# Minibinder mutations against a Carnobacterium maltaromaticum transcriptional regulator

Target sequence: MYLFDIKEYEMPTYDKVEWAKTKHQVGIFLSAYKISRERNGFSSLPKLTAEYTLMTIEANEIQSSQKIAYQDFYKKEYVHLHRLFVLGYSSIVHPYRPEVTERRRKVFMLRYLYGLNVSTISERIHYQKNIVVDDSKKTMLQFSRSLNLLELKK

Starting binder, 63 residues: MSIEEKIEILKELIESLDFYLKELKEAEDSGSSDKEIEAIIFIIKILINLIQELIAEIKELLS

Computed backbone of the complex, before any changes:
């Protein structure tokens, strides 16, 4: 009997979401994360791989960088923001179709990290625009909820 | 996810919170811009909420 717990795990319907505010808050976080990567000499954009884990990536990405971050602060800043990013990214799941999980994570990355529009994503991943739009909404809900950046209408 | 894994993540989130609390104090002491201070506070709020949610999950698993 976990009525409150079940309600906490349910996603809101699209019409209950304050989309502009939710996307704005997620955008602020993702901008901070991208800046932390750049300050450490990493690629400006994270890889599209589906295999992020909470404790990985920092060492491998540092090895691929030509720049060395000399300030301990910027390295720690990146580690902490990457930890949060992985928590959000890991929440993007389909309950029983791993191929949909991979597709949706890729759509999230292309849309909100790479800044591509729906038409460009549709052509790149070979899915129709309506699928890309729905994936964008579902992933924004999952990512924003996991980081407590989701805003609901009153 | 096991209780042990949740406790490890909780420790990592607390470490992150400690980092940003120190950064907030340094920003205030050095007279950083309001924009910089707001960005630090934004991350602190995310961390506090995640820590609170994770503690609630651990409590539920122990009950």
């Amino acid at each position: 009997m976990y009525l409150f717990d079940i309600k906490e795990y349910e996603m809101p319907t699209y019409d209950k979401v304050e989309w502009a505010k939710t996307k704005h808050q997620v955008g602020i976080f993702l901008s901070a994360y991208k800046i932390s990567r750049e300050r450490n000499g990493f690629s400006s954009l994270p890889k599209l791989t589906a295999e992020y884990t909470l404790m990985t990536i920092e060492a491998n990405e540092i090895q691929s960088s030509q720049k060395i971050a000399y300030q301990d602060f910027y390295k720690k800043e990146y580690v902490h923001l990457h930890r949060l990013f992985v928590l959000g990214y890991s929440s993007i799941v389909h309950p029983y179709r791993p191929e949909v999980t991979e597709r949706r994570r890729k759509v999230f990355m292309l849309r909100y990290l790479y800044g591509l529009n729906v038409s460009t994503i549709s052509e790149r991943i070979h899915y129709q625009k309506n699928i890309v739009v729905d994936d964008s909404k579902k992933t924004m809900l999952q990512f924003s909820r996991s980081l407590n950046l989701l805003e609901l209408k009153k | 996810m096991s209780i042990e894994e949740k406790i490890e993540i909780l420790k990592e989130l607390i470490e992150s919170l400690d980092f940003y609390l120190k950064e907030l104090k340094e920003a205030e002491d050095s007279g950083s811009s309001d924009k910089e201070i707001e960005a630090i506070i934004f991350i602190i709020k995310i961390l506090i909420n995640l820590i609170q949610e994770l503690i609630a999950e651990i409590k539920e698993l122990l009950s």

The target is a transcriptional regulator from Carnobacterium maltaromaticum, possibly just one domain of it. The binder meets a mostly helical site with two helices of its own. Helix 1 runs along the target's Phe73, Lys76, Glu77, His80 and Arg83. Helix 2 covers a largely hydrophobic patch that includes the target's Ile28, Phe29, Leu81, Leu84, Leu147 and Leu149.

All structures and all judgments of stronger or weaker binding here are computed, not measured. Each mutant is compared with the parent, the best design up to that point. Mutated residues always belong to the binder.

## 1. Tyr20→Ala/Glu23→Val

In helix 1, Tyr20 lies against the target's His80 and Glu23 against its Phe73. The short version for this pair: much worse predicted binding. The mutant has no reliable pose, so its contacts are unknown. Alanine gives up an aromatic ring and β-branched valine suits helices poorly, so either could be responsible.

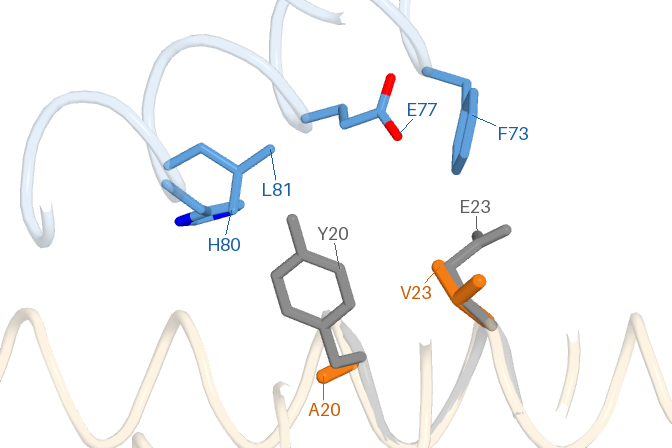
Tyr20→Ala/Glu23→Val laid onto the parent's pose near target Phe73, Glu77, His80 and Leu81, with old side chains gray, new ones orange and target residues blue. Dashes in these pictures mark polar contacts in a single prediction; the text counts only contacts that most of the models share.

## 2. Glu23→Val/Ile43→Tyr

Glu23 touches the target's Phe73, while Ile43 in helix 2 rests on its Leu81. In the models, this mutant greatly underperforms the parent and cannot be placed with confidence. Tyrosine may be too bulky beside Leu81, although Val23, shared with mutant 1, is also a suspect.

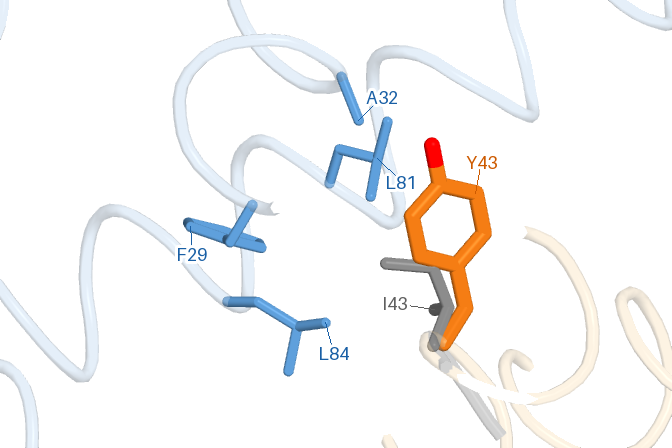
Ile43→Tyr laid onto the parent's pose, with target Phe29, Ala32, Leu81 and Leu84.

## 3. Glu12→Ser/Phe19→Lys

Glu12 makes a salt bridge and a backbone hydrogen bond with the target's Arg83. Phe19 nestles among the target's Phe73, Lys76, Glu77 and His80. With these mutations, the design is predicted to rank far below the parent as a binder. No dependable pose emerges. Serine cannot form the salt bridge and lysine replaces a well-surrounded ring with a flexible, charged chain, so both plausibly hurt.

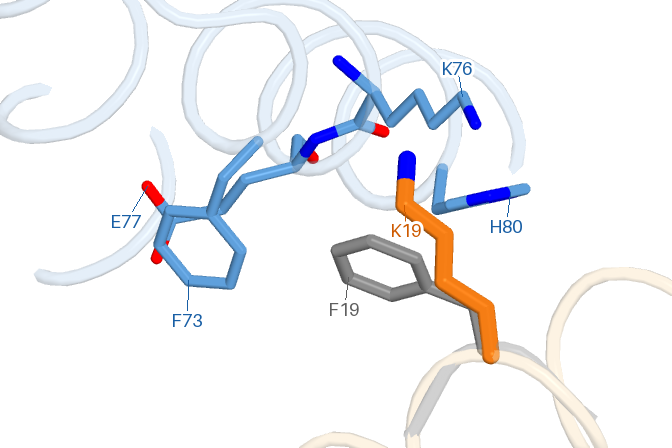
Phe19→Lys laid onto the parent's pose, with target Phe73, Lys76, Glu77 and His80.

## 4. Glu12→Gln/Leu47→Phe

Glu12 pairs with the target's Arg83, and Leu47 in helix 2 sits on its Leu84. The combination appears to impair predicted binding severely, leaving the binder's position uncertain. Glutamine keeps glutamate's shape without its charge, and a rigid phenyl ring may not fit where leucine does.

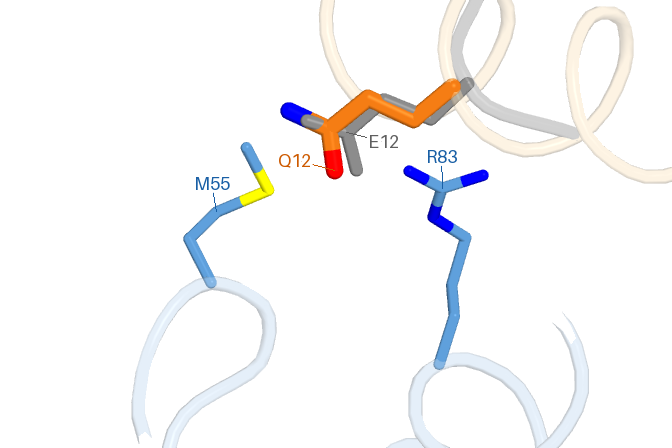
Glu12→Gln laid onto the parent's pose, with target Met55 and Arg83.

## 5. Ser16→Glu/Glu60→Asp

Ser16 hydrogen-bonds to the target's His80 and Arg83, whereas Glu60 in helix 2 has no lasting target contact. If these mutations are introduced, binding is expected to weaken sharply. The modelled complex is unreliable. Ser16→Glu is the likelier cause, since it puts a longer, charged side chain where a small hydroxyl fits.

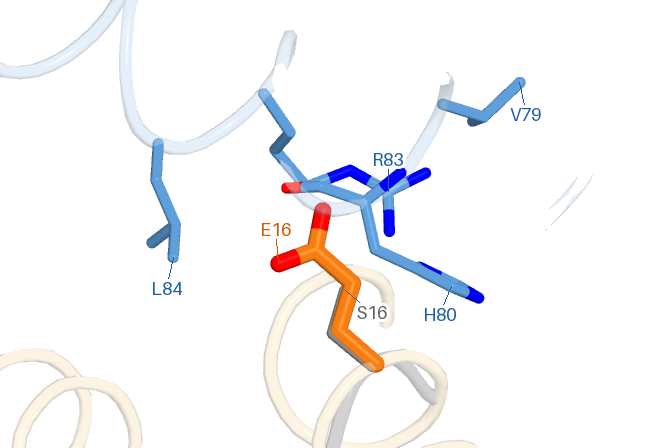
Ser16→Glu laid onto the parent's pose, with target Val79, His80, Arg83 and Leu84.

## 6. Leu13→Val/Phe42→Tyr

Leu13 in helix 1 grazes the target's Arg83, Leu84 and Leu87. Phe42 in helix 2 lies against its Gln25, Ile28, Phe29 and Leu149. After these mutations, the binder is predicted to bind far more loosely, with no well-defined pose. The added hydroxyl may crowd position 42, or valine may disturb the binder's own packing.

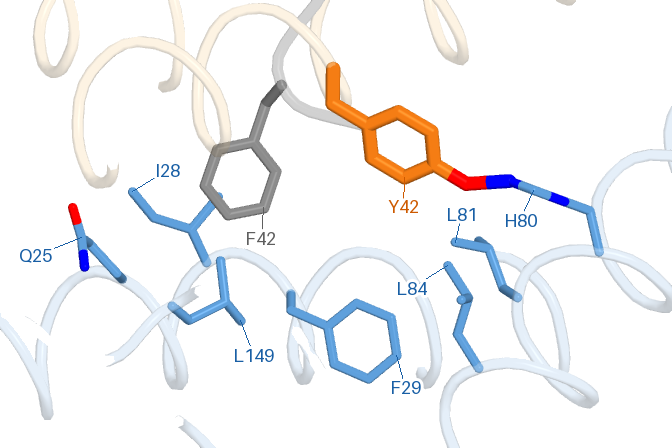
Phe42→Tyr, with target Gln25, Ile28, Phe29, His80, Leu81, Leu84 and Leu149.

## 7. Phe19→Lys/Glu60→His

Phe19 sits between the target's Phe73 and His80, while Glu60 makes no regular contact. The short version: predicted binding is much worse. Again the binder cannot be placed reliably. Lys19 has now fared badly with two different partners, suggesting that it is a poor substitute for the ring.

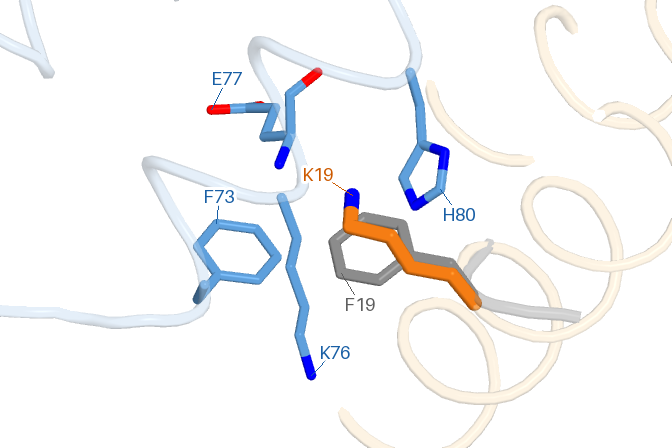
Phe19→Lys laid onto the parent's pose, with target Phe73, Lys76, Glu77 and His80.

## 8. Glu15→Asp/Leu47→Lys

Glu15 in helix 1 only brushes the target's His80 and Arg83, and Leu47 covers its Leu84. As modelled, the mutant performs far below the parent and finds no convincing pose. Burying lysine's charge against a leucine is probably costly, and aspartate may also weaken helix 1.

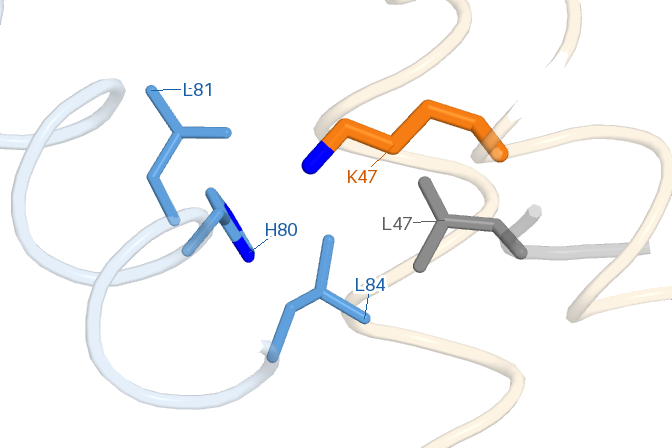
Leu47→Lys, with target His80, Leu81 and Leu84.

## 9. Leu47→Ala/Asn49→Gly

In helix 2, Leu47 contacts the target's Leu84 and Asn49 its loop residue Asn148. With both shortened, the design is expected to rank well below the parent, and its pose is unresolved. Alanine probably leaves a gap over Leu84, though glycine's share is unknown. Larger, charged and smaller replacements for Leu47 have all accompanied steep predicted losses.

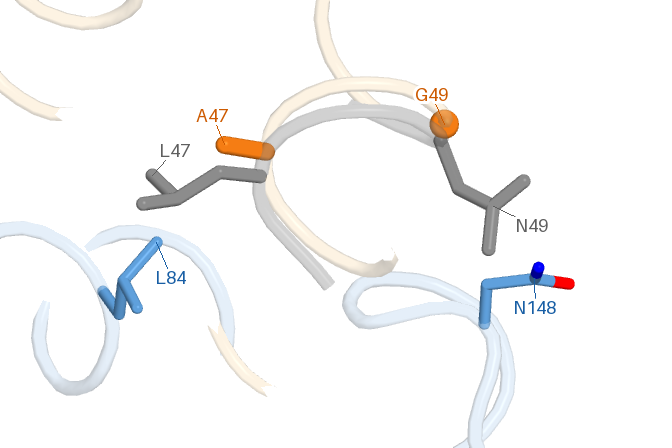
Leu47→Ala/Asn49→Gly laid onto the parent's pose, with target Leu84 and Asn148.

## 10. Glu23→Ile/Ile46→Thr

Glu23 touches the target's Phe73, and Ile46 in helix 2 fits among its Leu84, Leu147 and Leu149. These mutations appear to cut predicted binding heavily. No trustworthy complex results. Threonine brings a hydroxyl into a leucine cluster, and isoleucine at 23 is β-branched like the earlier valine; either may be unwelcome.

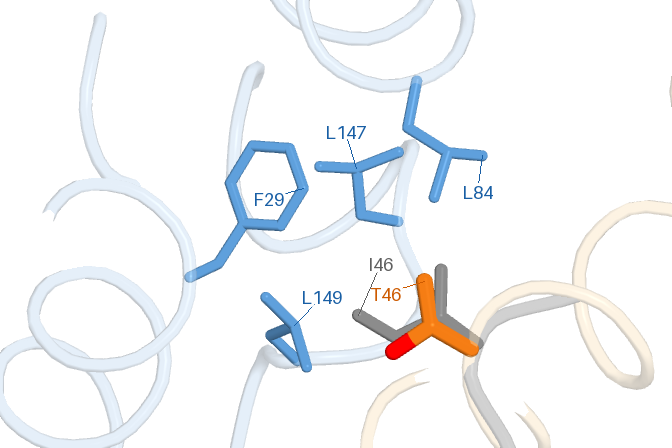
Ile46→Thr laid onto the parent's pose, with target Phe29, Leu84, Leu147 and Leu149.

## 11. Phe19→Arg/Tyr20→Ser

Both original rings lean on the target's His80, and Phe19 also reaches its Phe73, Lys76 and Glu77. If both are replaced, binding is predicted to fall steeply. The mutant has no settled pose, plausibly because helix 1 loses much of its packing surface. The starting design remains the parent.

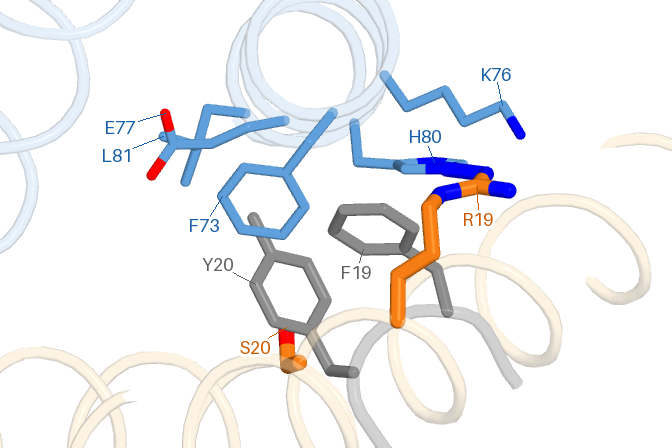
Phe19→Arg/Tyr20→Ser, with target Phe73, Lys76, Glu77, His80 and Leu81.

## 12. Ile9→Phe/Glu23→Lys

Ile9 in helix 1 contacts the target's Leu54, and Glu23 its Phe73. After these mutations, the binder is predicted to bind tighter, and this mutant becomes the parent.

Phe9 lies against the target's Leu3 and Arg83. Lys23 keeps the Phe73 contact and adds a salt bridge to the target's Glu77, though it comes near the like-charged Arg39. The two chains' Met1 residues also meet, while Glu12 loses its backbone hydrogen bond to target Arg83 and Ile46 its contact with target Leu147. Lysine can offer both a hydrocarbon stem and a complementary charge, which valine and isoleucine cannot, but the gain could also come from Phe9.

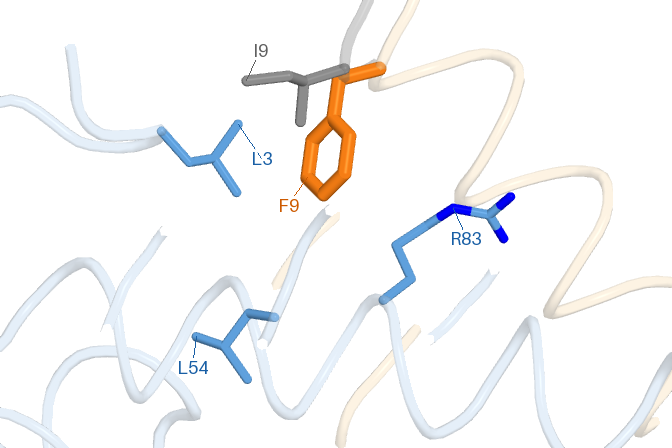
Ile9→Phe, with target Leu3, Leu54 and Arg83.

## 13. Leu13→Ser/Glu53→Ala

In the new parent, Leu13 lightly touches the target's Leu84, and Glu53 in helix 2 rests on its Phe4. The short version for this mutant: far weaker predicted binding.

Ser13 has no lasting target contact, and Ala53 meets the target's Leu3 instead of Phe4. Phe9 picks up the target's Leu54, while Ser16 loses its hydrogen bond to target Arg83. These shifts hardly explain so large a drop. Leu13 may support the binder's fold, which would also fit mutant 6.

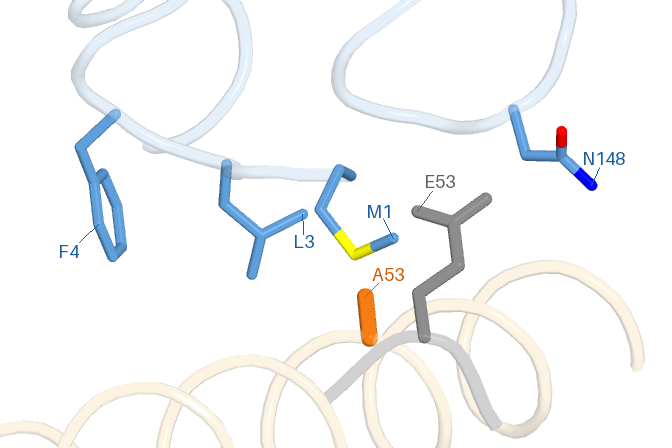
Glu53→Ala, with target Met1, Leu3, Phe4 and Asn148.

## 14. Phe19→Tyr/Tyr20→Trp

Phe19 contacts the target's Phe73, Lys76, Glu77 and His80, and Tyr20 now touches its His80 and Leu81. In the models, the mutant underperforms the parent, though less drastically than earlier mutants at these positions.

Tyr19 loses Phe73 but keeps its other neighbours, and Trp20 adds Glu77. The binder's Lys23 is no longer close to target Arg39. Keeping both positions aromatic probably preserves most of the packing, while the larger side chains may fit less well.

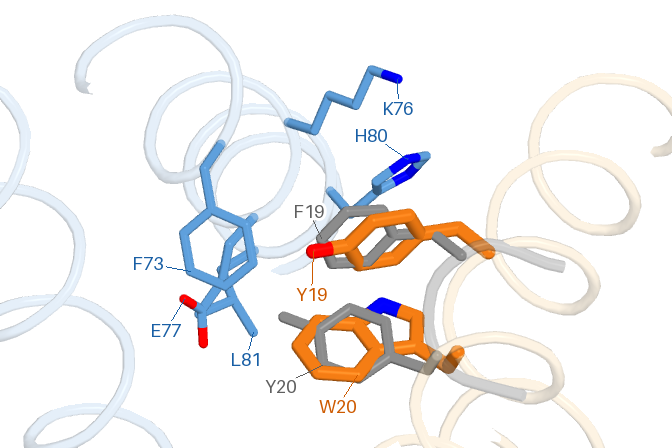
Phe19→Tyr/Tyr20→Trp, with target Phe73, Lys76, Glu77, His80 and Leu81.

## 15. Lys6→Leu/Leu50→Trp

Lys6 in helix 1 skims the target's Leu3, and Leu50 in helix 2 sits among its Phe4, Leu87 and Leu147. With these mutations, the design is predicted to rank far beneath the parent. Its pose is uncertain. Tryptophan is probably too large for the space that leucine fills.

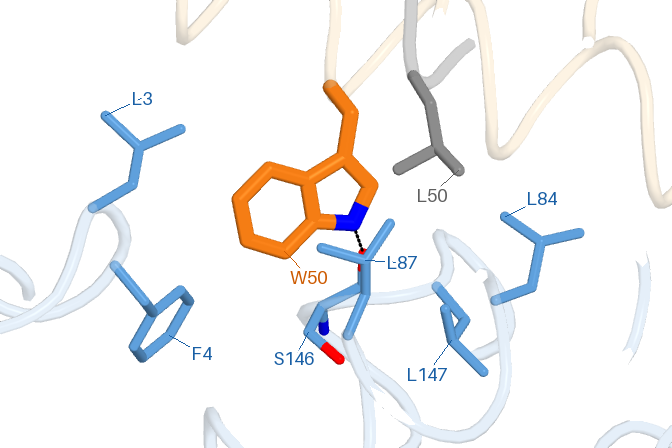
Leu50→Trp, with target Leu3, Phe4, Leu84, Leu87, Ser146 and Leu147.

## 16. Glu12→Tyr/Leu50→Trp

Glu12 holds the salt bridge to the target's Arg83, and Leu50 contacts its Phe4, Leu87 and Leu147. This pair appears to impair modelled binding greatly, with no credible pose. The repeat strengthens the suspicion against Trp50, although tyrosine, like serine and glutamine before it, also removes the charge at 12.

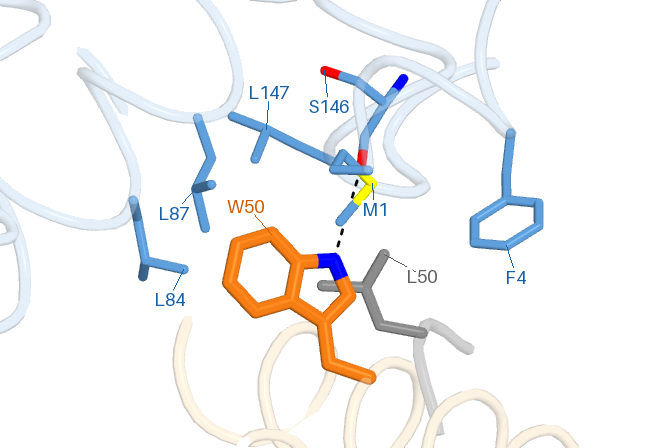
Leu50→Trp, with target Met1, Phe4, Leu84, Leu87, Ser146 and Leu147.

## 17. Phe19→Met/Leu54→Met

Phe19 lies between the target's Phe73 and His80, and the binder's Leu54 in helix 2 touches target Leu3. If both become methionine, binding is expected to weaken greatly. The binder cannot be confidently placed. Hydrophobicity alone may not replace a flat ring at 19, though Met54 could contribute.

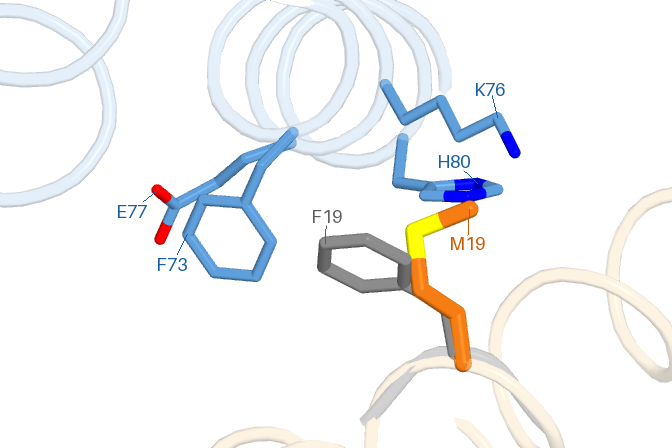
Phe19→Met laid onto the parent's pose, with target Phe73, Lys76, Glu77 and His80.

## 18. Phe42→Thr/Asn49→Gly

Phe42 contacts the target's Gln25, Ile28, Phe29 and Leu149, and Asn49 its Asn148. After these mutations, the binder is predicted to bind more tightly, and this mutant becomes the parent.

Thr42 touches only Ile28, and Gly49 just grazes Asn148. However, the binder's Glu38 now meets target Ile28, and its Lys45 gains a hydrogen bond to target Gln25 and a salt bridge to target Glu151. Smaller side chains may let these neighbours reach the target, consistent with the poor showing of bulky Tyr42, but neither mutation is tested alone. Gly49 also appears in mutant 9, so Ala47 looks the likelier cause of that loss.

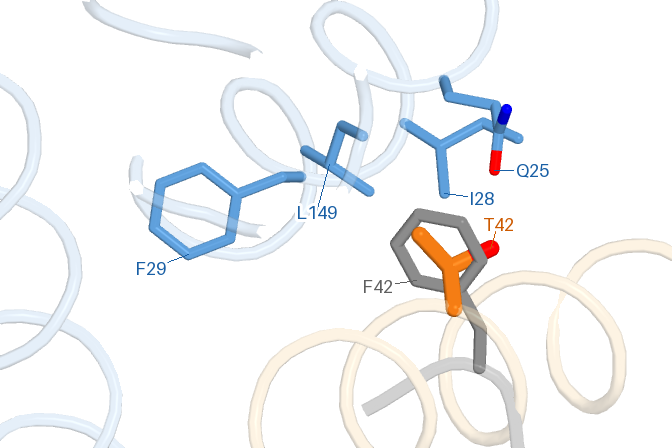
Phe42→Thr, with target Gln25, Ile28, Phe29 and Leu149.

## 19. Ser16→Asn/Tyr20→Arg

Ser16 hydrogen-bonds to the target's His80, and Tyr20 lies against its His80 and Leu81. The short version here: much poorer predicted binding.

Asn16 still touches His80 but loses the hydrogen bond. Arg20 keeps Leu81 and forms a salt bridge with the target's Glu77, but leaves His80. The binder's Lys23 is no longer near target Arg39. The new charge pair apparently cannot compensate for the weakened contact with His80.

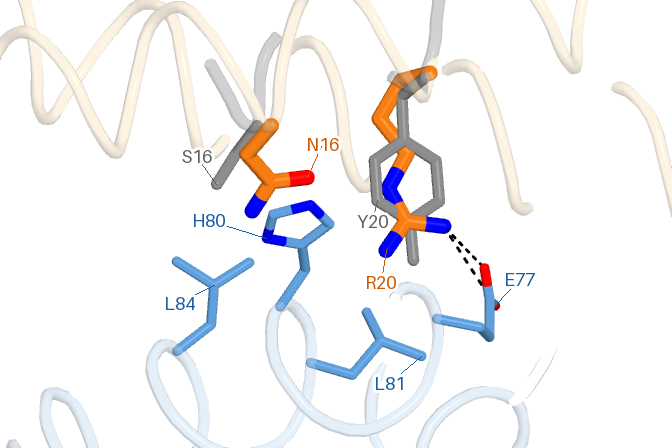
Ser16→Asn/Tyr20→Arg, with target Glu77, His80, Leu81 and Leu84.

## The final design and what the target favors

The best design is mutant 18, which carries Ile9→Phe/Glu23→Lys/Phe42→Thr/Asn49→Gly. It is predicted to bind far better than the start, with a confidently modelled interface.

Final sequence: MSIEEKIEFLKELIESLDFYLKKLKEAEDSGSSDKEIEAIITIIKILIGLIQELIAEIKELLS

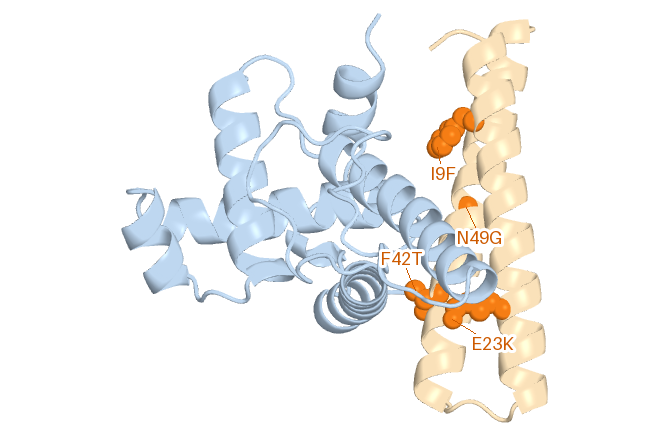
The whole final complex, with the target pale blue, the binder pale orange and side chains that differ from the start as orange spheres.

Because every mutant changes two positions, single-residue preferences are inferences. On helix 1, the predictions favor surrounding the target's His80 with a small hydrogen-bonding Ser16 and aromatic Phe19 and Tyr20. They also favor an acid at 12 for target Arg83 and lysine at 23 for target Phe73 and Glu77. Leu13 seems worth keeping despite its slight contact. Phe9 is retained but has no steady contact in the final model.

On helix 2, the predictions favor medium-sized aliphatic side chains: Ile43 on target Leu81, Ile46 among target Phe29, Leu84, Leu147 and Leu149, Leu47 on target Leu84, and Leu50 on target Leu87. Around this core, they favor small residues at 42 and 49, with Lys45 reaching the target's Gln25, Asn148 and Glu151, and Glu53 pairing with its Lys7.

The predictions argue against losing the rings at 19 and 20, neutralizing 12, enlarging 16 or placing β-branched residues at 23. In the aliphatic core of helix 2, they disfavor bulky aromatics, polar or charged groups, and truncation.